A helical surface that mixes leucine and aromatic side chains with glutamates and lysines poses a double problem: a binder has to cover the nonpolar parts without stripping water from charges it cannot pair. Here a nanobody meets such a surface on an archaeal metal-dependent transcriptional regulator. All structures and binding outcomes below are computed predictions, and none comes from an assay.

Target sequence: MTNPEKLHVEQKHKISTEMYLKIIFLLKEETGEDPKPVDVVKELGISKGSVSEMLKKLVDEGYIQYESYGKITLTDKGLEHAKNVVRKYLVIKHFLKDILKISPETVHDEACNLEHAFSDESIAKLNILLKLMEKGL

Starting nanobody: QVQLQESGGGLVQPGGSLRLSCAASGSTYIFNDRGWYRQAPGKQREPVAISDSNGSTEYAEPVKGRFTISRDNAQNKVYLQMNSLKPEDTAVYYCWLQGIYLGRESWGQGTQVTVSS

Folding the sequences together gives this model.
């Protein structure tokens, strides 16, 4: 039987990894520049110490490259993970907004929370269902 | 730093066709809304065709059935196929991009389309 406390710690790390990689990716996509740690601090609204500590873990795990006083770049591994999180976000956002008709001011935050809970299989099946609803309905 | 460059504008006779192209740099464009706006002399810039991040398309009523927007994500390009052109389609056409997260807009420099005899 798996230790429940170990599962919770591993799940928190997974969620933090996904959050950071998604934010780093989307900041680059929308500004055209690789972000700096200060940009991540600003977007996540957490301490500089927490961001610095997590960035070191992401470097050690092979998700990012980060040079002192420099910009954060995604490795191929990091980029693949970030893109996968964003795809989940988009499928979930479409579901909440266009099917459930959730109010616009709530959709973003809910989709951001839910993207960490859905497996790749669940997202793929949800996406297929959404496409069928658009065509048949 | 996200930069958009239009091409394919020009002079064409009524009933003719033109294909606009928009090349982009600094972004992968898979996760952005893309589109085309136009501005005729003395008028405000107006949306023409939108391709959202989920691949859905929307068209302004005057161009429905005549214009088609498409994407080429591998080349980071978006296209506007304009058929059955009319003099009222004469305008500067602008490529447009909007990020899904921060909502930042990027605009091209514009390409002139002139429909006249």
């Amino acid at each position: 039987m798996t230790n429940p406390e170990k599962l919770h710690v591993e799940q928190k790390h997974k969620i933090s990894t996904e959050m950071y990689l998604k934010i780093i990716f989307l900041l680059k996509e929308e500004t055209g520049e690789d972000p700096k740690p200060v940009d991540v601090v600003k977007e996540l609204g957490i301490s500089k110490g927490s961001v610095s500590e997590m960035l070191k873990k992401l470097v050690d795990e092979g998700y990012i490259q980060y040079e002192s006083y420099g910009k954060i770049t995604l490795t191929d591994k990091g980029l693949e993970h970030a893109k996968n999180v964003v795809r989940k976000y988009l499928v979930i956002k479409h579901f909440l907004k266009d099917i459930l008709k959730i109010s616009p001011e709530t959709v973003h935050d809910e989709a951001c929370n839910l993207e960490h809970a859905f497996s790749d299989e669940s997202i793929a099946k949800l996406n297929i269902l959404l496409k069928l609803m658009e065509k048949g309905l | 730093q996200v930069q958009l460059q239009e091409s394919g504008g020009g002079l064409v006779q009524p009933g003719g066709s033109l294909r606009l192209s928009c090349a982009a740099s600094g972004s992968t464009y898979i996760f952005n809304d893309r589109g085309w706006y136009r501005q005729a002399p003395g008028k405000q810039r107006e949306p023409v065709a939108i391709s959202d991040s989920n691949g859905s398309t929307e068209y302004a009523e005057p161009v429905k059935g005549r214009f088609t927007i498409s994407r080429d994500n591998a080349q980071n390009k978006v296209y506007l196929q304009m058929n059955s052109l009319k003099p009222e389609d004469t305008a500067v056409y602008y490529c447009w991009l909007q990020g899904i997260y921060l909502g930042r807009e990027s605009w091209g420099q514009g390409t002139q389309v002139t429909v006249s005899s």

Residues are numbered sequentially along each chain, not by an antibody scheme. In the starting model, the nanobody's CDR1 lies against target F25, E29 and the helix running from K83 to L90, while CDR3 sits around target L26, L27 and E30.

Round 1 makes the mutation Y101I in CDR3. The tyrosine rests against target I23, L26 and H108, hydrogen-bonds to E43, and bonds through its backbone to E30. The variant underperforms the starting design in silico and is dropped. It has no reliable pose, but isoleucine probably cannot replace a ring that offers both a broad face and a polar tip.

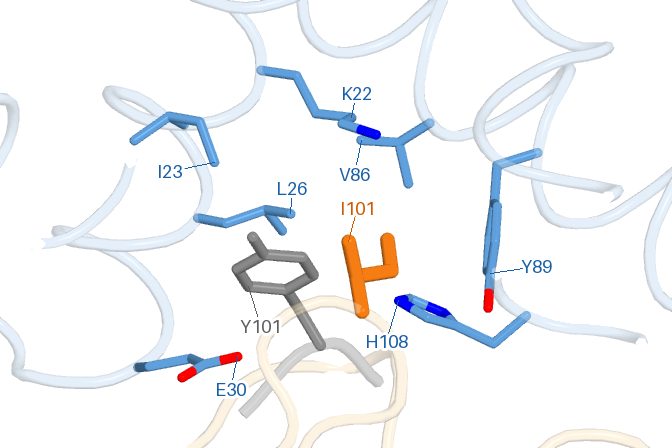
Y101I near target I23, L26, E30 and H108, with the old side chain gray, the new one orange and target residues blue. Throughout, dashed lines are the polar contacts of just the one model drawn; the text follows the consensus of the predictions, so the two can differ.

Round 2 combines S53A and S56T in CDR2. S53 only grazes target L90, and S56 has no stable partner. Together they outperform the start in silico, giving a new best design so far. A53 and its neighbor N54 now pack against target L90, and T56 brushes target H94 and E134. In CDR1, I30 gains a backbone hydrogen bond to target E29, while S27 loses a bond to that glutamate. Better nonpolar cover of L90 may help, though this round cannot separate the two mutations.

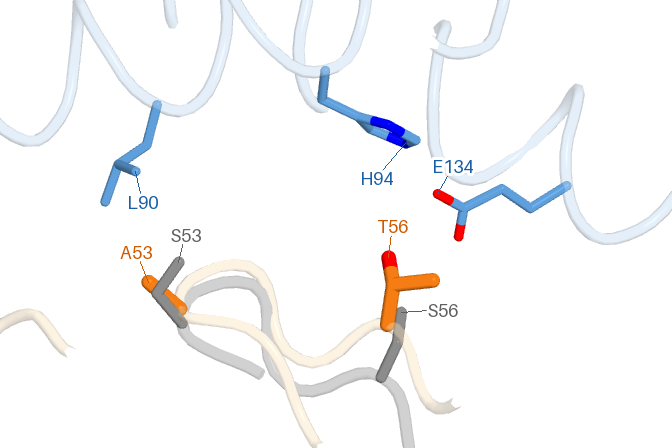
S53A and S56T with target L90, H94 and E134.

Round 3 tries I30R in CDR1, where the isoleucine lies against target F25 and K83 and its backbone bonds to E29. In silico, the mutant underperforms the best design so far by a wide margin. No dependable pose emerges. A positive charge is plausibly a poor match for a spot flanked by target K83 and R87.

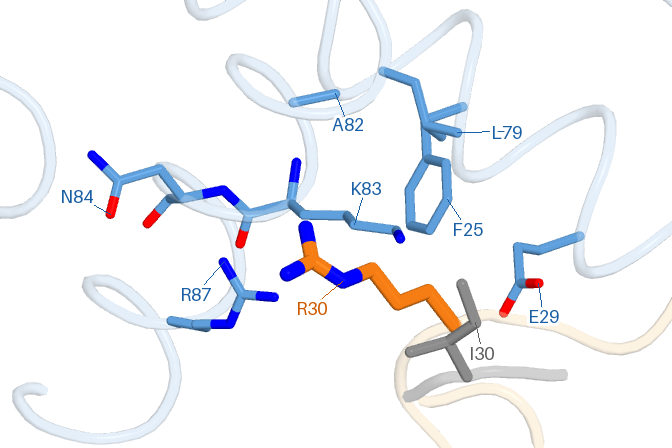
I30R laid onto the earlier design's pose, near target F25, E29, K83 and R87.

In round 4, G99W replaces a CDR3 glycine that just reaches target E30. The result underperforms in silico and is set aside. Its placement is uncertain, so the cause is a guess: the loop may need glycine's small size or backbone freedom.

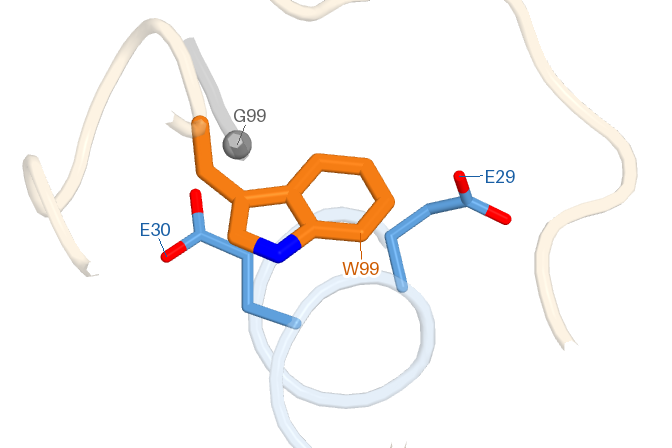
G99W beside target E29 and E30.

Round 5 brings R104P to CDR3, at an arginine that leans on target E30. This variant heavily underperforms in silico and cannot be placed with confidence. Proline restricts the backbone and removes its amide hydrogen, which could distort the neighboring stretch that bonds to E30.

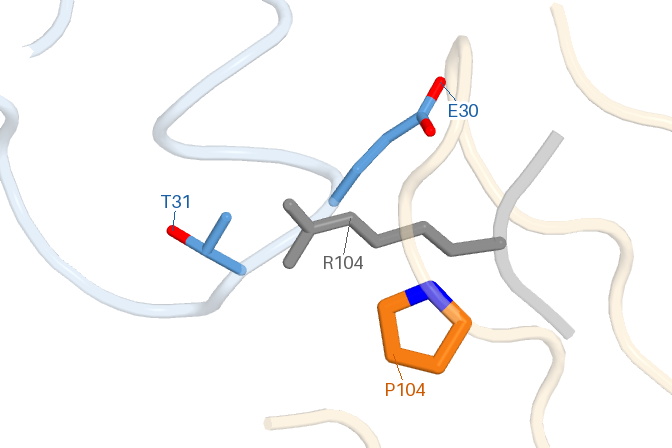
R104P superimposed on the earlier design's pose, with target E30 and T31.

Round 6 tests N54D in CDR2. The asparagine packs against target L90 and hydrogen-bonds to its backbone. The mutant outperforms the best design so far in silico and takes its place. D54 contacts target L90, K93 and H94 and forms a salt bridge with K97. Binder D52 also gains salt bridges to target K93 and K97, and binder T56 settles against target H94. Pairing with the lysines seems to outweigh the cost of bringing D54 close to the like charge of target D98.

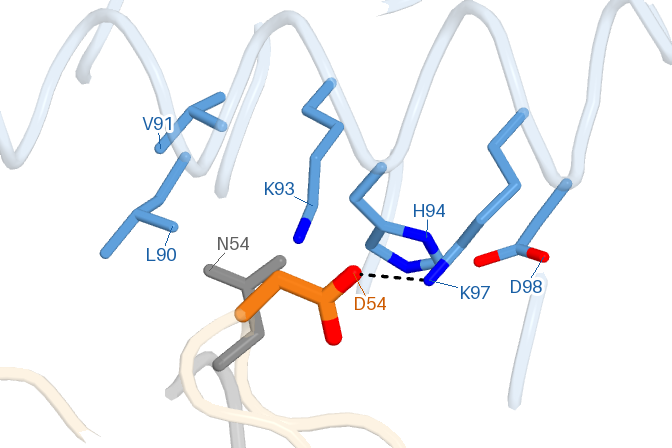
N54D among target L90, K93, H94, K97 and D98.

Round 7 makes Y29R in CDR1, where the tyrosine lies across target E29 and E30. It underperforms sharply in silico, with no trustworthy pose. Arginine might look like a natural partner for glutamates, but the packing of the ring probably matters more here than an opposite charge.

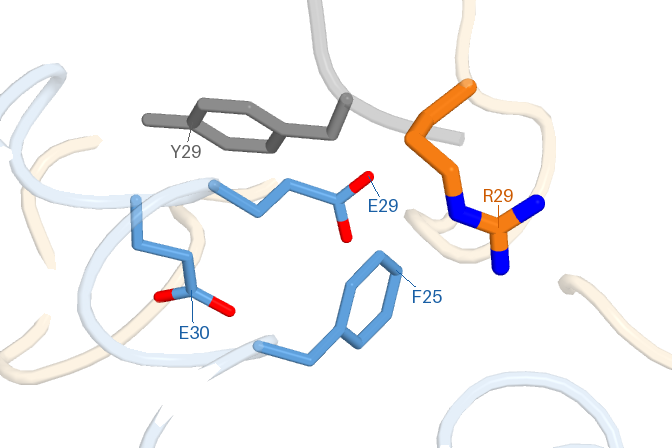
Y29R laid onto the earlier design's pose, near target F25, E29 and E30.

Round 8 tries R104N, at a CDR3 arginine that by now hydrogen-bonds to the backbone of target E30. In silico the asparagine version outperforms the best design so far, and it is carried forward. N104 only skims E30, so the contacts do not explain the gain. They do suggest that the earlier trouble with proline comes from something other than losing arginine.

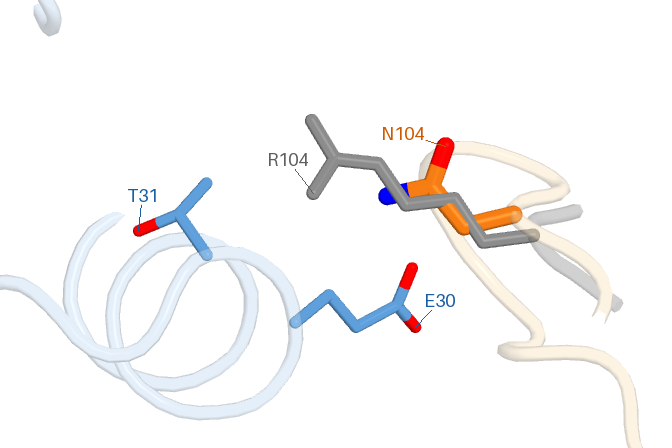
R104N beside target E30 and T31.

In round 9, I30W replaces the CDR1 isoleucine that packs against target F25 and bonds through its backbone to E29. The variant underperforms in silico by a large margin. W30 rests on target R87 instead. Binder Y29 loses its packing against target E30, and binder D52 and D54 lose their contacts with target K93. The bulky ring appears to fit poorly beside F25, with effects that reach CDR2.

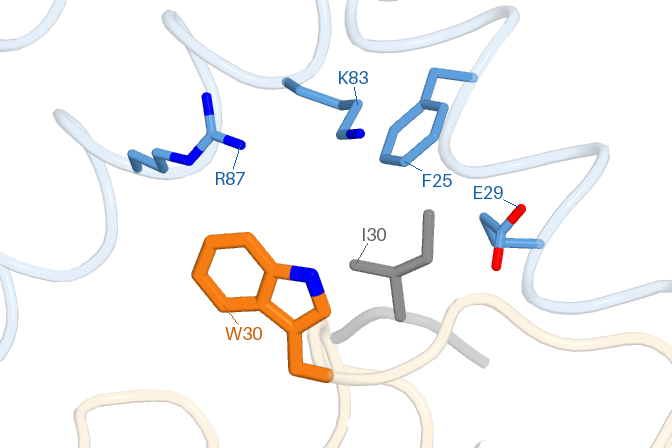
I30W with target F25, E29, K83 and R87.

Round 10 introduces L102K in CDR3, where the leucine touches target E30 and makes a backbone hydrogen bond to it. The lysine variant greatly underperforms in silico and yields no reliable pose. As at binder position 29, a positive charge near E30 seems a poor substitute for a side chain that packs.

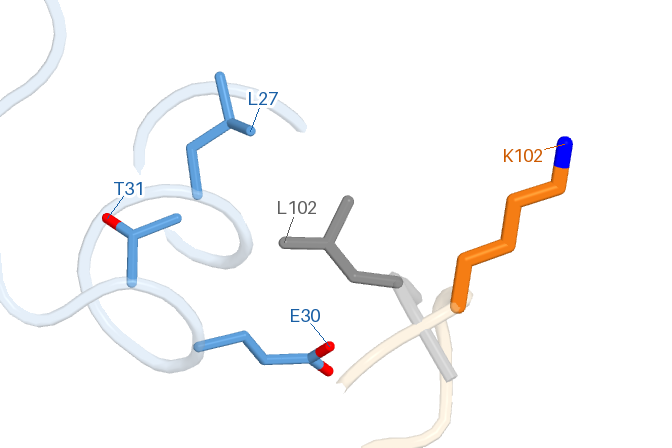
L102K superimposed on the earlier design's pose, with target L27, E30 and T31.

Round 11 tests Y29A, at the CDR1 tyrosine covering target E29 and E30. In silico, it underperforms the best design so far severely. A29 holds no lasting contact, binder I30 lets go of target F25 and E29, and binder D52 loses its salt bridge to target K93. New contacts from binder S27 to the target E29 backbone, and from binder I100 to target Y89 and L90, do not compensate. Taken with Y29R, this suggests that the ring also helps position its neighbors.

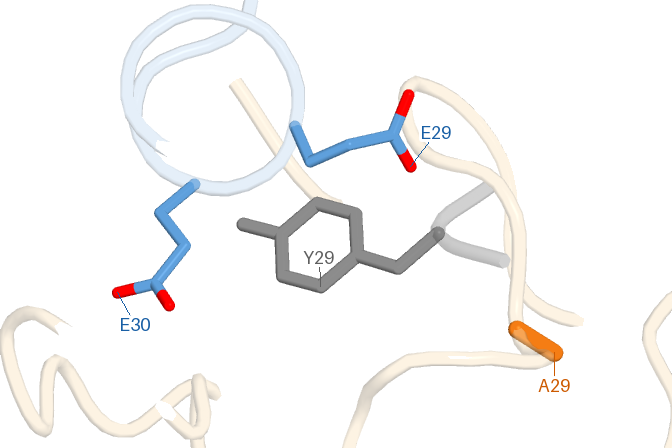
Y29A beside target E29 and E30.

Round 12 makes A53L in CDR2, where the alanine's methyl group meets target L90. The mutant strongly underperforms in silico, and its pose is unresolved. Leucine is a chemically reasonable partner for L90, so lack of room is the likelier problem.

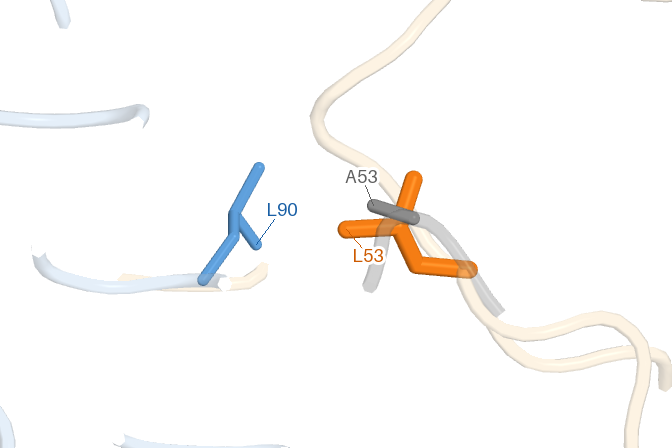
A53L next to target L90.

Round 13 applies A53S to the same alanine on target L90, restoring the original serine while keeping T56. The reversion underperforms in silico, so alanine stays. S53 still packs against L90, but its hydroxyl presumably suits that surface less well. This isolates a benefit of alanine in the current design and leaves the contribution of T56 unknown.

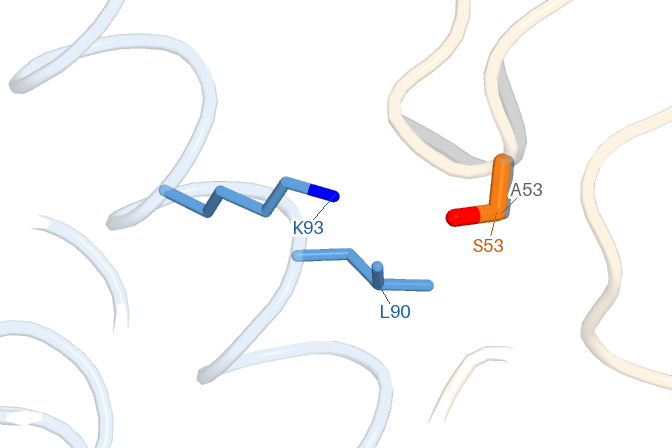
A53S with target L90 and K93.

In round 14, G99N alters the CDR3 glycine at the edge of target E30. It underperforms by a wide margin in silico, without a dependable pose. Since both a large aromatic and a modest polar side chain do poorly here, the loop may rely on a conformation that glycine adopts most easily.

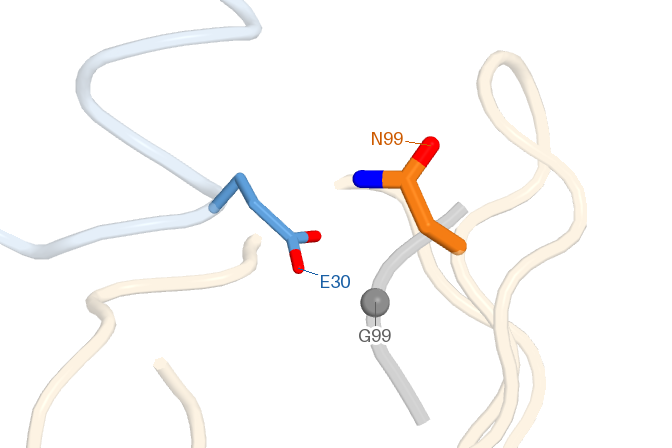
G99N next to target E30.

Round 15 tries G103K, at another CDR3 glycine that lightly touches target E30. This mutant outperforms the best design so far in silico and replaces it. K103 also makes only glancing contact with E30, so no new interaction accounts for the result. Longer-range attraction to this acidic part of the target is one possibility.

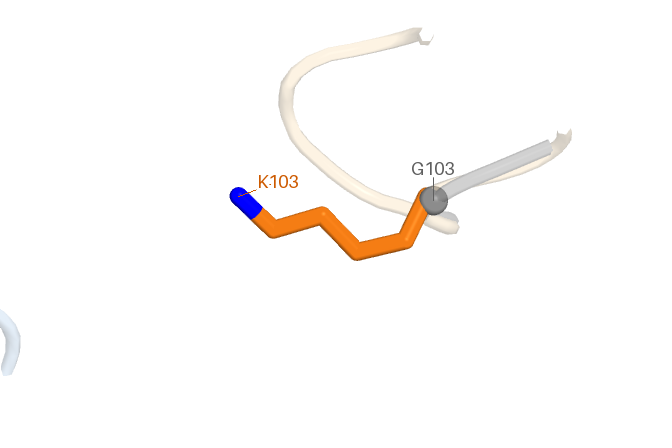
G103K, with no target residue close enough to be drawn.

Round 16 tests L102F in CDR3. The leucine now packs against target L27 and E30 and has a backbone bond to E30. In silico, phenylalanine underperforms leucine and is not kept. F102 preserves those contacts and reaches target E43, but binder Y101 loses both its hydrogen bond and its packing there. The larger ring seems to gain its contact at its neighbor's expense.

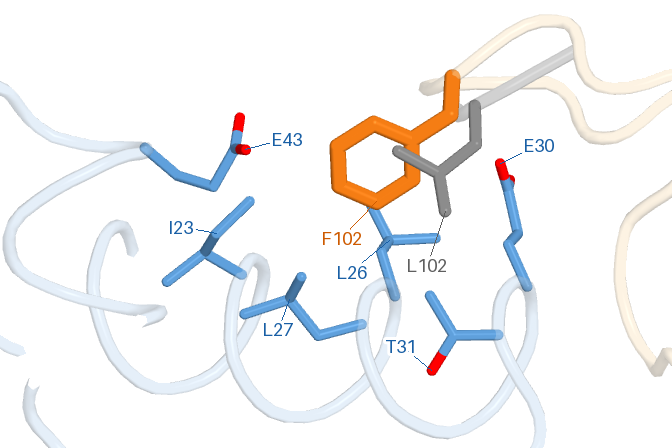
L102F among target L26, L27, E30 and E43.

Round 17 makes F31P in CDR1, where the phenylalanine nestles among target F25, K83, V86, R87 and L90. The variant underperforms heavily in silico. P31 scarcely reaches L90, and the nanobody shifts. Binder Y29 trades its packing on target E29 and E30 for a backbone bond to E29, while binder I30 loses its own. Binder T56 and I100 pick up target K97 and Y89, respectively. Removing the ring probably removes an anchor, and proline may also bend the loop.

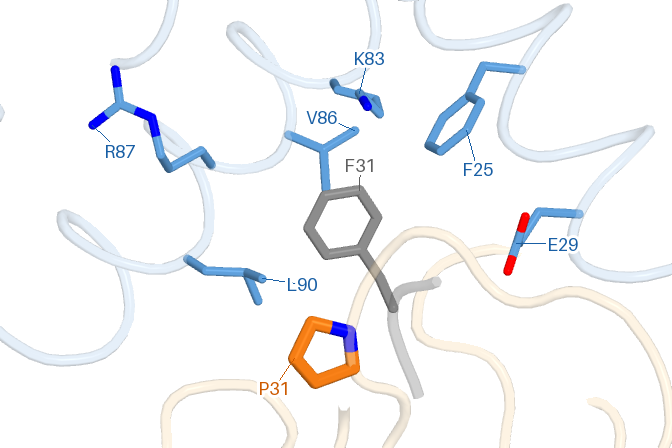
F31P with target F25, K83, V86, R87 and L90.

Round 18 puts F31R at the same site, where the ring sits between target F25 and the helix from K83 to L90. In silico, this too greatly underperforms the best design so far, and no convincing pose is found. Arginine has length, but its charge likely suits neither the nonpolar V86 and L90 nor the basic K83 and R87 of the target.

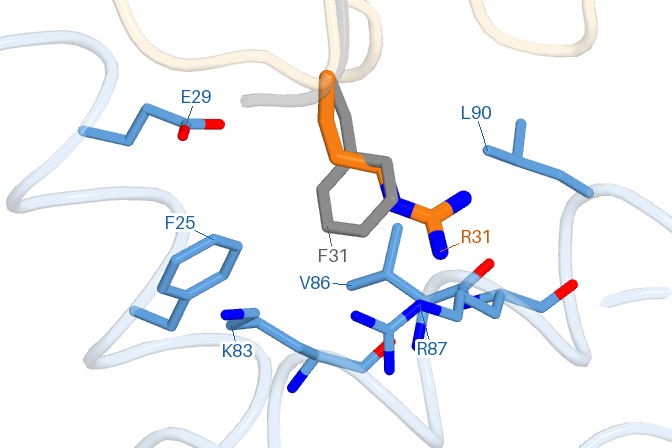
F31R laid onto the earlier design's pose, near target F25, K83, V86, R87 and L90.

The best design overall is the one from round 15, carrying S53A, N54D, S56T, G103K and R104N. It far outperforms the starting nanobody in silico, and its interface is predicted with confidence.

Final nanobody: QVQLQESGGGLVQPGGSLRLSCAASGSTYIFNDRGWYRQAPGKQREPVAISDADGTTEYAEPVKGRFTISRDNAQNKVYLQMNSLKPEDTAVYYCWLQGIYLKNESWGQGTQVTVSS

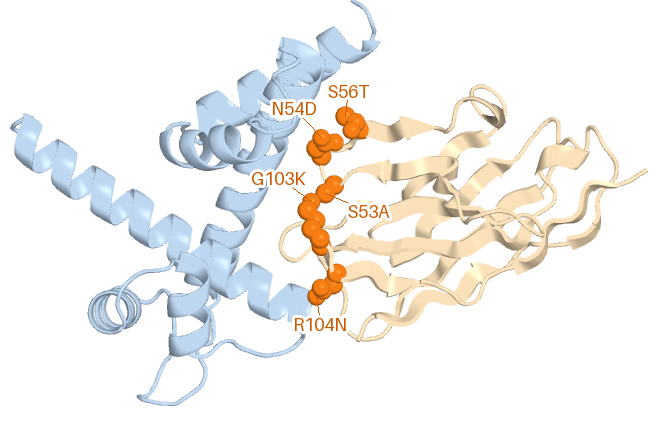
The whole final complex, with the target pale blue, the binder pale orange and side chains that differ from the start as orange spheres.

The predictions favor a binder that keeps well-fitted aromatic and aliphatic side chains in CDR1 and CDR3. In CDR1, that means F31 between target F25 and L90, I30 against target F25, and Y29 across target E29 and E30. In CDR3, I100, Y101 and L102 cover the patch formed by target I23, L26 and L27 and offer their backbone to E30, with Y101 also bonding to target E43. CDR2 does best with a small nonpolar A53 on target L90 and acidic D52 and D54 facing target K93 and K97, while T56 rests on target H94.

At the margins, the predictions favor glycine at binder position 99, lysine at 103 and asparagine at 104, although direct contacts explain little of this. They argue against positive charges at binder positions 29, 30, 31 and 102, even where glutamates lie close by. They also disfavor extra bulk at 30, 53, 99 and 102, proline at 31 or 104, and loss of the rings at 29, 31 and 101.